# Editing a minibinder against a Corynebacterium DUF3168 protein

A proline, flanked by two others in the same loop, marked the binding site on the target, a DUF3168 domain-containing protein from Corynebacterium. Beside this loop, a helix presented a leucine among acidic residues.

Target sequence: MIPVPYTTQDIAVAELEAAVEVPVSTEMPQPRPSQHIVLSRIGGGPRSIATNDPRFLIECYAPDALEAEALAEKAQHAWVHLRGNGIVRGYTDNNLAPYPSPDVEHTRFQFTGALKLRL

Starting binder: HPLDDSIPLPLTEEEFQGYRRMADGLLRLVAVLQADERATDETIEAVEAMFYRAMSILRGALRARAAQ

Predicted complex (target, then binder):
Amino acid sequence: MIPVPYTTQDIAVAELEAAVEVPVSTEMPQPRPSQHIVLSRIGGGPRSIATNDPRFLIECYAPDALEAEALAEKAQHAWVHLRGNGIVRGYTDNNLAPYPSPDVEHTRFQFTGALKLRL
Amino acid sequence: HPLDDSIPLPLTEEEFQGYRRMADGLLRLVAVLQADERATDETIEAVEAMFYRAMSILRGALRARAAQ
């Protein structure tokens, strides 16, 4: 008997990680890789009065701004081309931007997006 | 008129690494200013503009390297 295994978040992590080939996680990893992505569910989900595709925050971390921007652009490109494992497509809100922090040894760029899933 | 990073801008390696360090310093400065209740939006926007200019220079340099 195989249990019902995966949340939408787990599927998004696995598919994005395969596409960008850097670690993707749902929480800040310890220890931190030099480049990594943290993916968080921020909305959407089961059917309501309005259609609500699951929505995610994608935070891209790298040692400096040039690397973090490049990683985020790669992740955003990969996101809109996600296919398979129940994913019809990804789409983004076209809001990729730096998210500054004075205390972070990593630089962060982020965007938000959603997944269109098969019924 | 945003900075146009489609134009190649050759840099020496020393210049390129200098702009990388500058961009990181400027972005960290933005974060410090955003946390400071005494900083004005005008000041923060000015530092942000400097950051984006540095990034545009770096992209121009990457474009020049790719053209070789």

Two binder helices covered the target's proline loop (Pro98, Pro100 and Pro102) and its Ala65 and Leu66, with salt bridges to the neighbouring Asp64, Glu67 and Glu69. All structures and outcomes were computed, and none was measured experimentally.

## Met55 to Lys

Met55, in the binder's second helix, lay against target Ala65, Leu66 and Glu69. Swapping in lysine gave a weaker predicted binder, with no reliable placement on the target. Although lysine could in principle pair with Glu69, its charge probably suited the nonpolar Ala65 and Leu66 poorly.

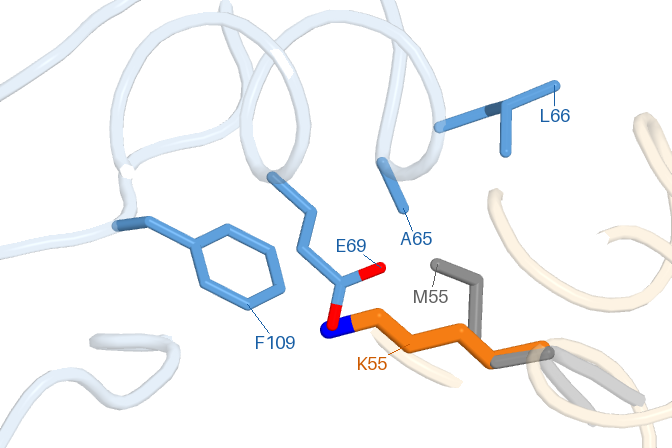
Met55 to Lys, with the old side chain gray, the new one orange, and target Ala65, Leu66, Glu69 and Phe109 blue. Each close-up shows one of several predicted models, with close polar atoms joined by dashes; a bond that most other predictions lack is treated as absent in the text.

## Arg20 to Met

Arg20, in the binder's first helix, formed salt bridges with target Asp64 and Glu67 and touched Leu66. Predicted binding after the edit was reduced, and the starting design was kept. The mutant's position was uncertain, but neutral methionine could not have replaced either salt bridge.

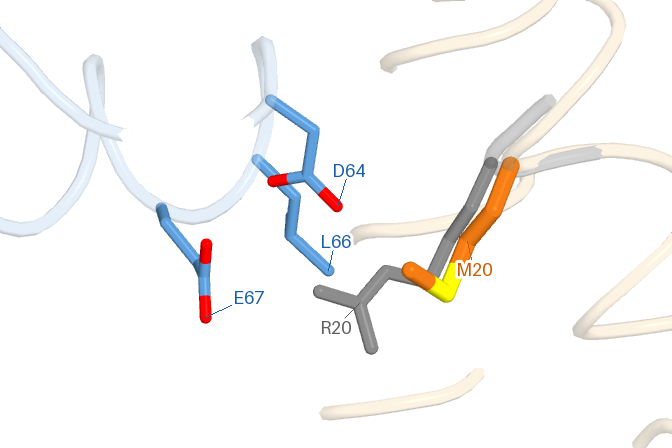
Arg20 to Met beside target Asp64, Leu66 and Glu67.

## Glu48 to Trp

Binder Glu48, in the second helix, had no lasting contact with the target. In the tryptophan mutant, modelled binding was stronger than in the starting design, making this the best design so far. Trp48 rested on target Pro98 and Pro100, and the gain likely reflected the favorable packing of an aromatic face against proline rings.

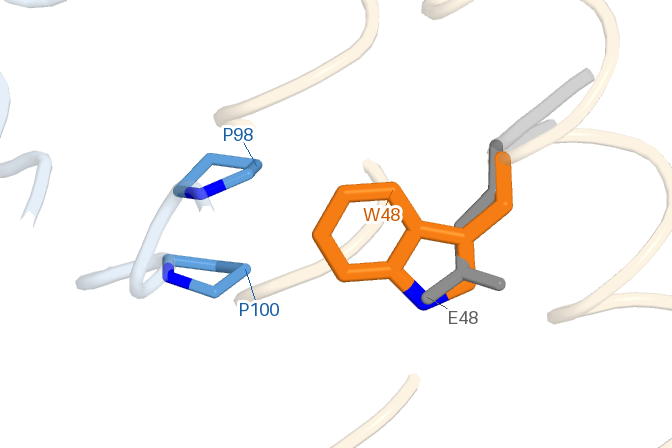
Glu48 to Trp beside target Pro98 and Pro100.

## Leu27 to Lys

Binder Leu27 met the same two prolines from the first helix. The expected effect of lysine on affinity was strongly detrimental, and no dependable complex emerged. The prolines offered no partner for a charge, so burying one there was probably costly.

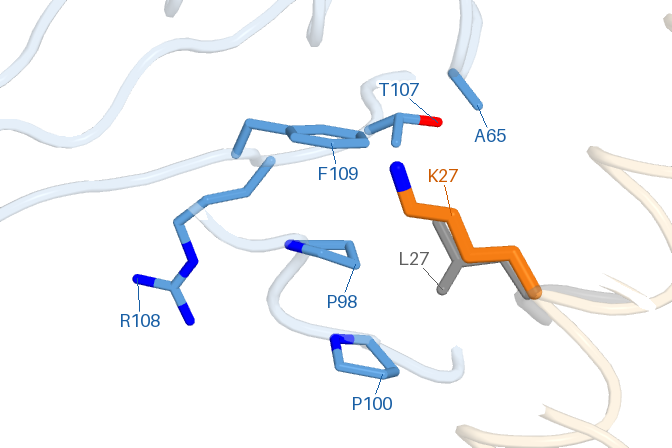
Leu27 to Lys near target Ala65, Pro98, Pro100 and Phe109.

## Leu58 to His

Leu58, in the binder's second helix, touched target Leu66. Swapping in histidine left a far weaker predicted binder whose contacts could not be assigned. Losing a leucine-to-leucine contact may have mattered, at least in this version of the binder.

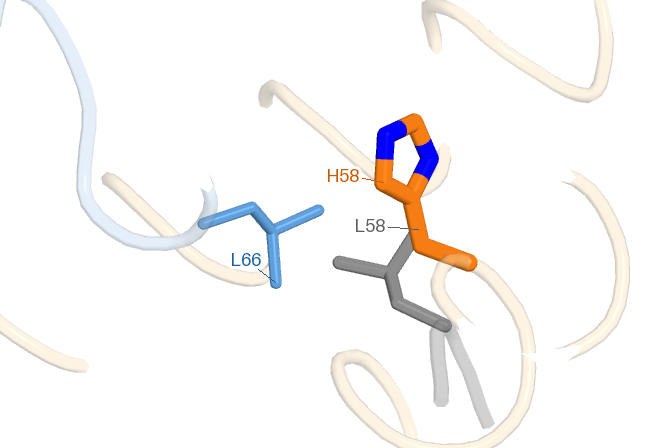
Leu58 to His beside target Leu66.

## Arg20 to His, Gln34 to Leu and Leu62 to Tyr

Binder Arg20 bridged target Asp64 and Glu67 and touched Leu66, while Gln34 (first helix) grazed target Pro100 and Leu62 (second helix) grazed Leu66. Computed binding after these edits was greatly reduced, with no settled arrangement. The loss of arginine's salt bridges was a plausible cause, although the edits were not separated.

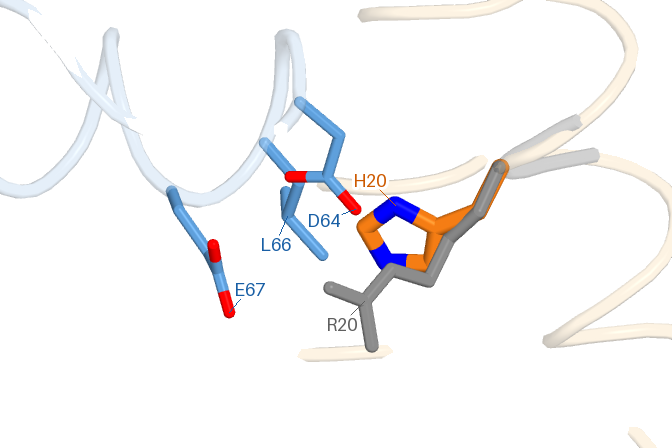
Arg20 to His beside target Asp64, Leu66 and Glu67.

## Asp24 to Leu, Trp48 to Tyr and Arg59 to His

Binder Asp24, in the first helix, sat against the like-charged target Asp64 and hydrogen-bonded to the backbone of Ala65. In the second helix, Trp48 covered target Pro98 and Pro100, and Arg59 paired with target Glu69. In this mutant, the predicted association was far weaker than in the best design so far. Its geometry was unresolved, and the smaller ring, lost salt bridge or lost hydrogen bond could each have contributed.

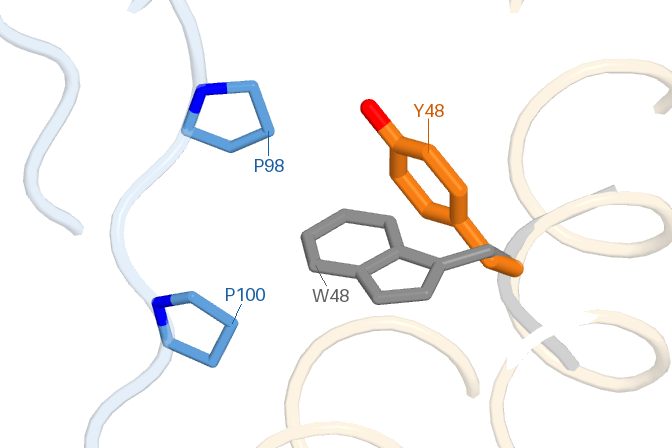
Trp48 to Tyr beside target Pro98 and Pro100.

## Asp24 to Ile

Binder Asp24, next to target Asp64 and bonded to the Ala65 backbone, was edited alone. The modelled effect on affinity was strongly detrimental, and the binder could not be placed reliably. Any relief of charge repulsion was apparently outweighed, perhaps by isoleucine's branched bulk against the target backbone.

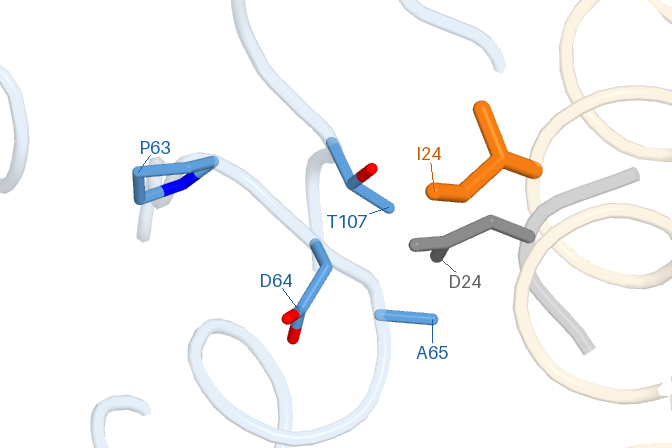
Asp24 to Ile near target Pro63, Asp64, Ala65 and Thr107.

## Arg21 to Glu, Asp24 to Pro, Val30 to Leu and Tyr52 to Arg

In the binder's first helix, Arg21 had no stable partner, Asp24 met target Asp64 and Ala65, and Val30 touched target Pro100. Tyr52, in the second helix, touched target Pro98. Swapping in all four residues gave a stronger predicted binder, which was carried forward.

Pro24 lay against Asp64 without a like charge, Leu30 stayed on Pro100, and neither Glu21 nor Arg52 steadily engaged the target. Binder Arg20 shifted its packing from Leu66 to Asp64, Arg28 reached Pro102, Gln34 settled on Pro100, and Phe51 left Ala65. Compact proline may have relieved the repulsion without isoleucine's bulk, but no single edit could be credited.

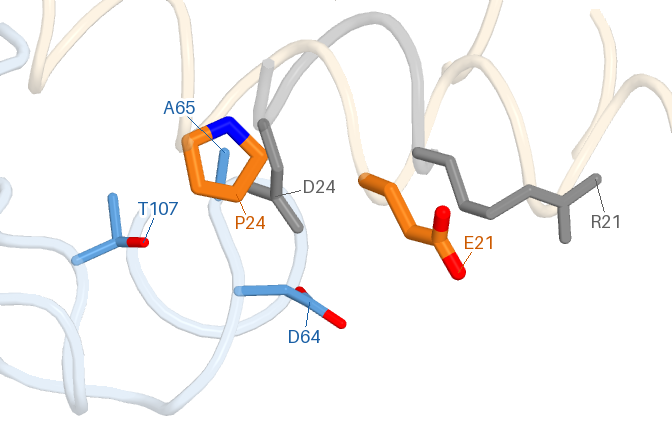
Asp24 to Pro and Arg21 to Glu, with target Asp64, Ala65 and Thr107.

## Leu58 to His in the Pro24 design

Binder Leu58 still leaned on target Leu66 in the updated design. Predicted binding after the edit to histidine was again greatly reduced, and no trustworthy contacts emerged. The four newly adopted edits had evidently not been enough to accommodate this more polar residue.

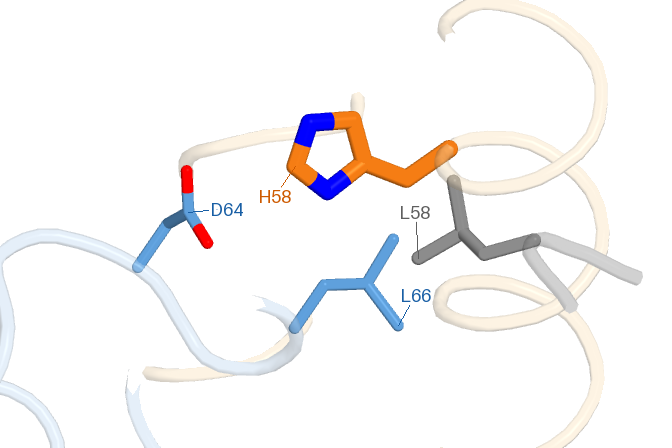
Leu58 to His beside target Asp64 and Leu66.

## Leu62 to Phe

Binder Leu62 also rested on target Leu66. In the phenylalanine mutant, modelled binding was about as strong as in the best design so far, so leucine was retained. Phe62 kept the Leu66 contact, while binder Arg20 lost its packing against target Asp64. Either nonpolar side chain seemed adequate here.

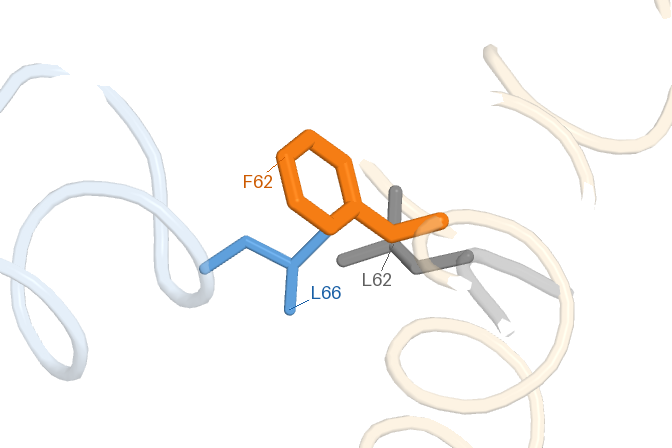
Leu62 to Phe beside target Leu66.

## Arg28 to Ala, Leu30 to Lys, Arg59 to Glu and Leu62 to Phe

On the target loop, binder Arg28 touched Pro102 and Val104, and Leu30 touched Pro100. On the target helix, binder Arg59 paired with Glu69 and Leu62 met Leu66. The expected effect of the edits on affinity was strongly detrimental, with no well-defined complex. Since Phe62 alone had been tolerated, the other edits were likelier causes: they shortened one loop contact, put a charge on another and set an acid opposite Glu69.

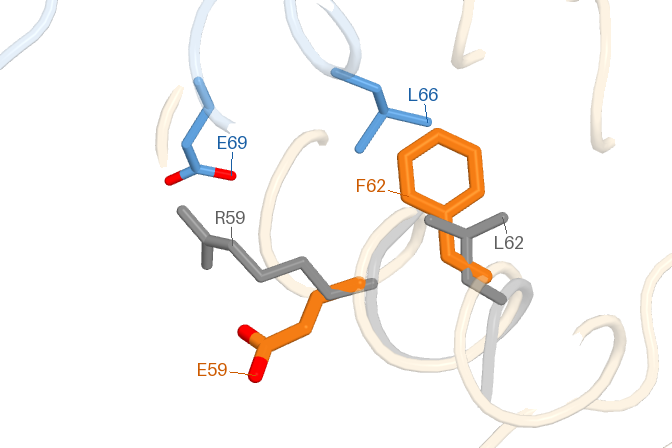
Arg59 to Glu and Leu62 to Phe, with target Leu66 and Glu69.

## Ala23 to Gly, Leu30 to Gly and Ala31 to Glu

Along the binder's first helix, Ala23 brushed target Ala65, Leu30 met Pro100, and Ala31 fitted against Pro100, Ser101 and Pro102. Swapping in two glycines and a glutamate gave a far weaker predicted binder of uncertain placement. The glycines may have loosened the helix and removed packing, and glutamate may have crowded the loop.

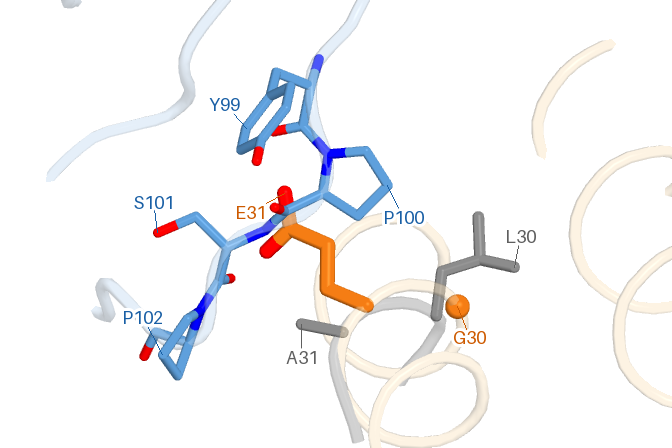
Ala31 to Glu and Leu30 to Gly, with target Tyr99, Pro100, Ser101 and Pro102.

## Leu58 to Trp

Binder Leu58, in contact with target Leu66, was replaced by the largest side chain. Computed binding after this edit was greatly reduced. No credible arrangement was found, possibly because tryptophan was too large for the space beside the target helix.

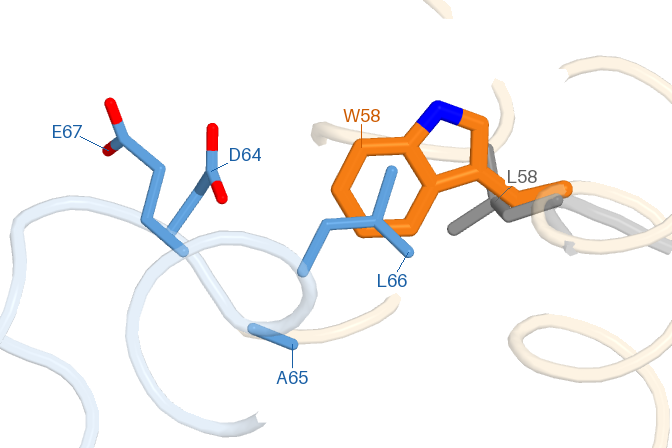
Leu58 to Trp near target Asp64, Ala65, Leu66 and Glu67.

## Ala35 to Glu, Glu37 to Pro and Leu58 to His

Binder Ala35, in the first helix, and Glu37, in the following loop, had no persistent target contacts, whereas Leu58 touched target Leu66. In this mutant, the predicted association was stronger than in the best design so far, and all three edits were kept.

His58 touched both Asp64 and Leu66, binder Arg59 gained contact with Leu66, and binder Pro24 left Asp64. Histidine alone had twice fared badly, so its effect appeared to depend on one or both accompanying edits. These may have adjusted the turn between the helices, but the contacts did not explain the reversal.

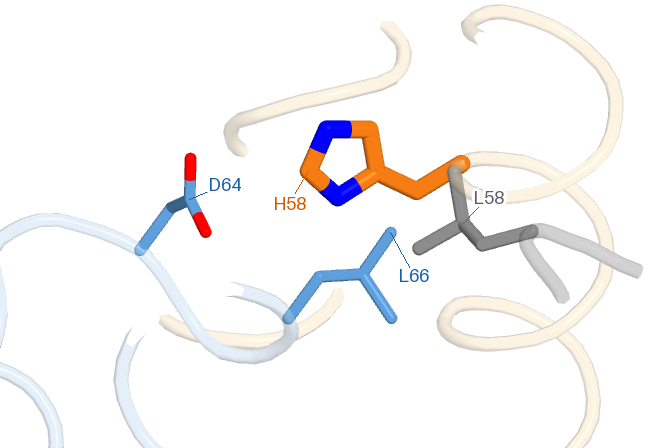
Leu58 to His with target Asp64 and Leu66.

## Gly25 to Ala, Ala31 to Gln, Ala49 to Arg and His58 to Leu

Binder Gly25 (first helix) and Ala49 (second helix) lacked steady partners. Ala31 met target Pro100 and Ser101, and His58 met target Asp64 and Leu66. The modelled effect of the edits on affinity was strongly detrimental, and the interface was unresolved. Crowding at position 31 would fit the earlier glutamate mutant, but neither case isolated it, and the return to Leu58 may also have mattered.

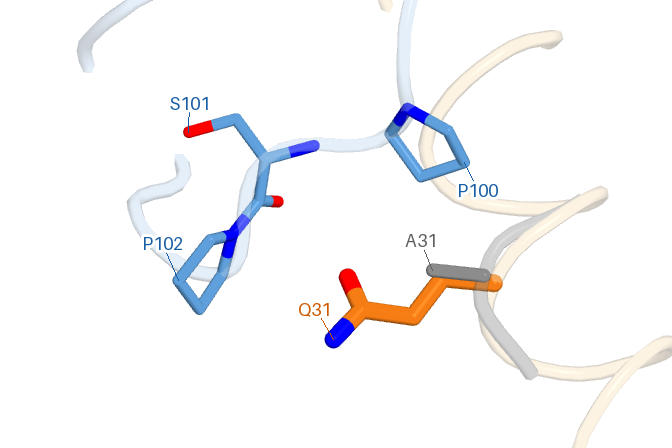
Ala31 to Gln beside target Pro100, Ser101 and Pro102.

## The final design and what the target favored

The best design overall carried Arg21 to Glu, Asp24 to Pro, Val30 to Leu, Ala35 to Glu, Glu37 to Pro, Glu48 to Trp, Tyr52 to Arg and Leu58 to His. It was predicted to bind far better than the start, through a confidently modelled interface.

Final binder: HPLDDSIPLPLTEEEFQGYREMAPGLLRLLAVLQEDPRATDETIEAVWAMFRRAMSIHRGALRARAAQ

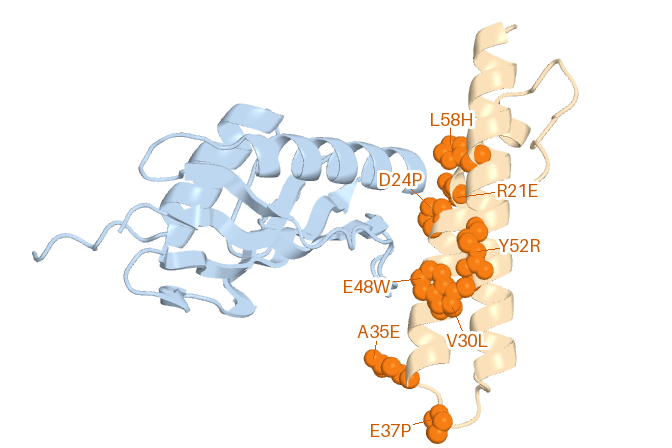
The final complex, with the target pale blue, the binder pale orange and side chains differing from the start as orange spheres.

Over the target's proline loop, the predictions favored nonpolar cover from binder Leu27, Leu30, Trp48 and Phe51, with a small Ala31 and with Arg28 and Gln34 alongside. Around target Leu66, they favored Met55 and either leucine or phenylalanine at binder position 62, with Arg20 and Arg59 pairing with the surrounding acids. Binder Pro24 and His58 were favored only in combination with other edits.

The predictions argued against lysine at binder position 27 or 55, loss of Arg20, isoleucine at 24, and tryptophan or an unaccompanied histidine at 58. On the less direct evidence of combined edits, they also disfavored enlarging Ala31 or replacing Arg59.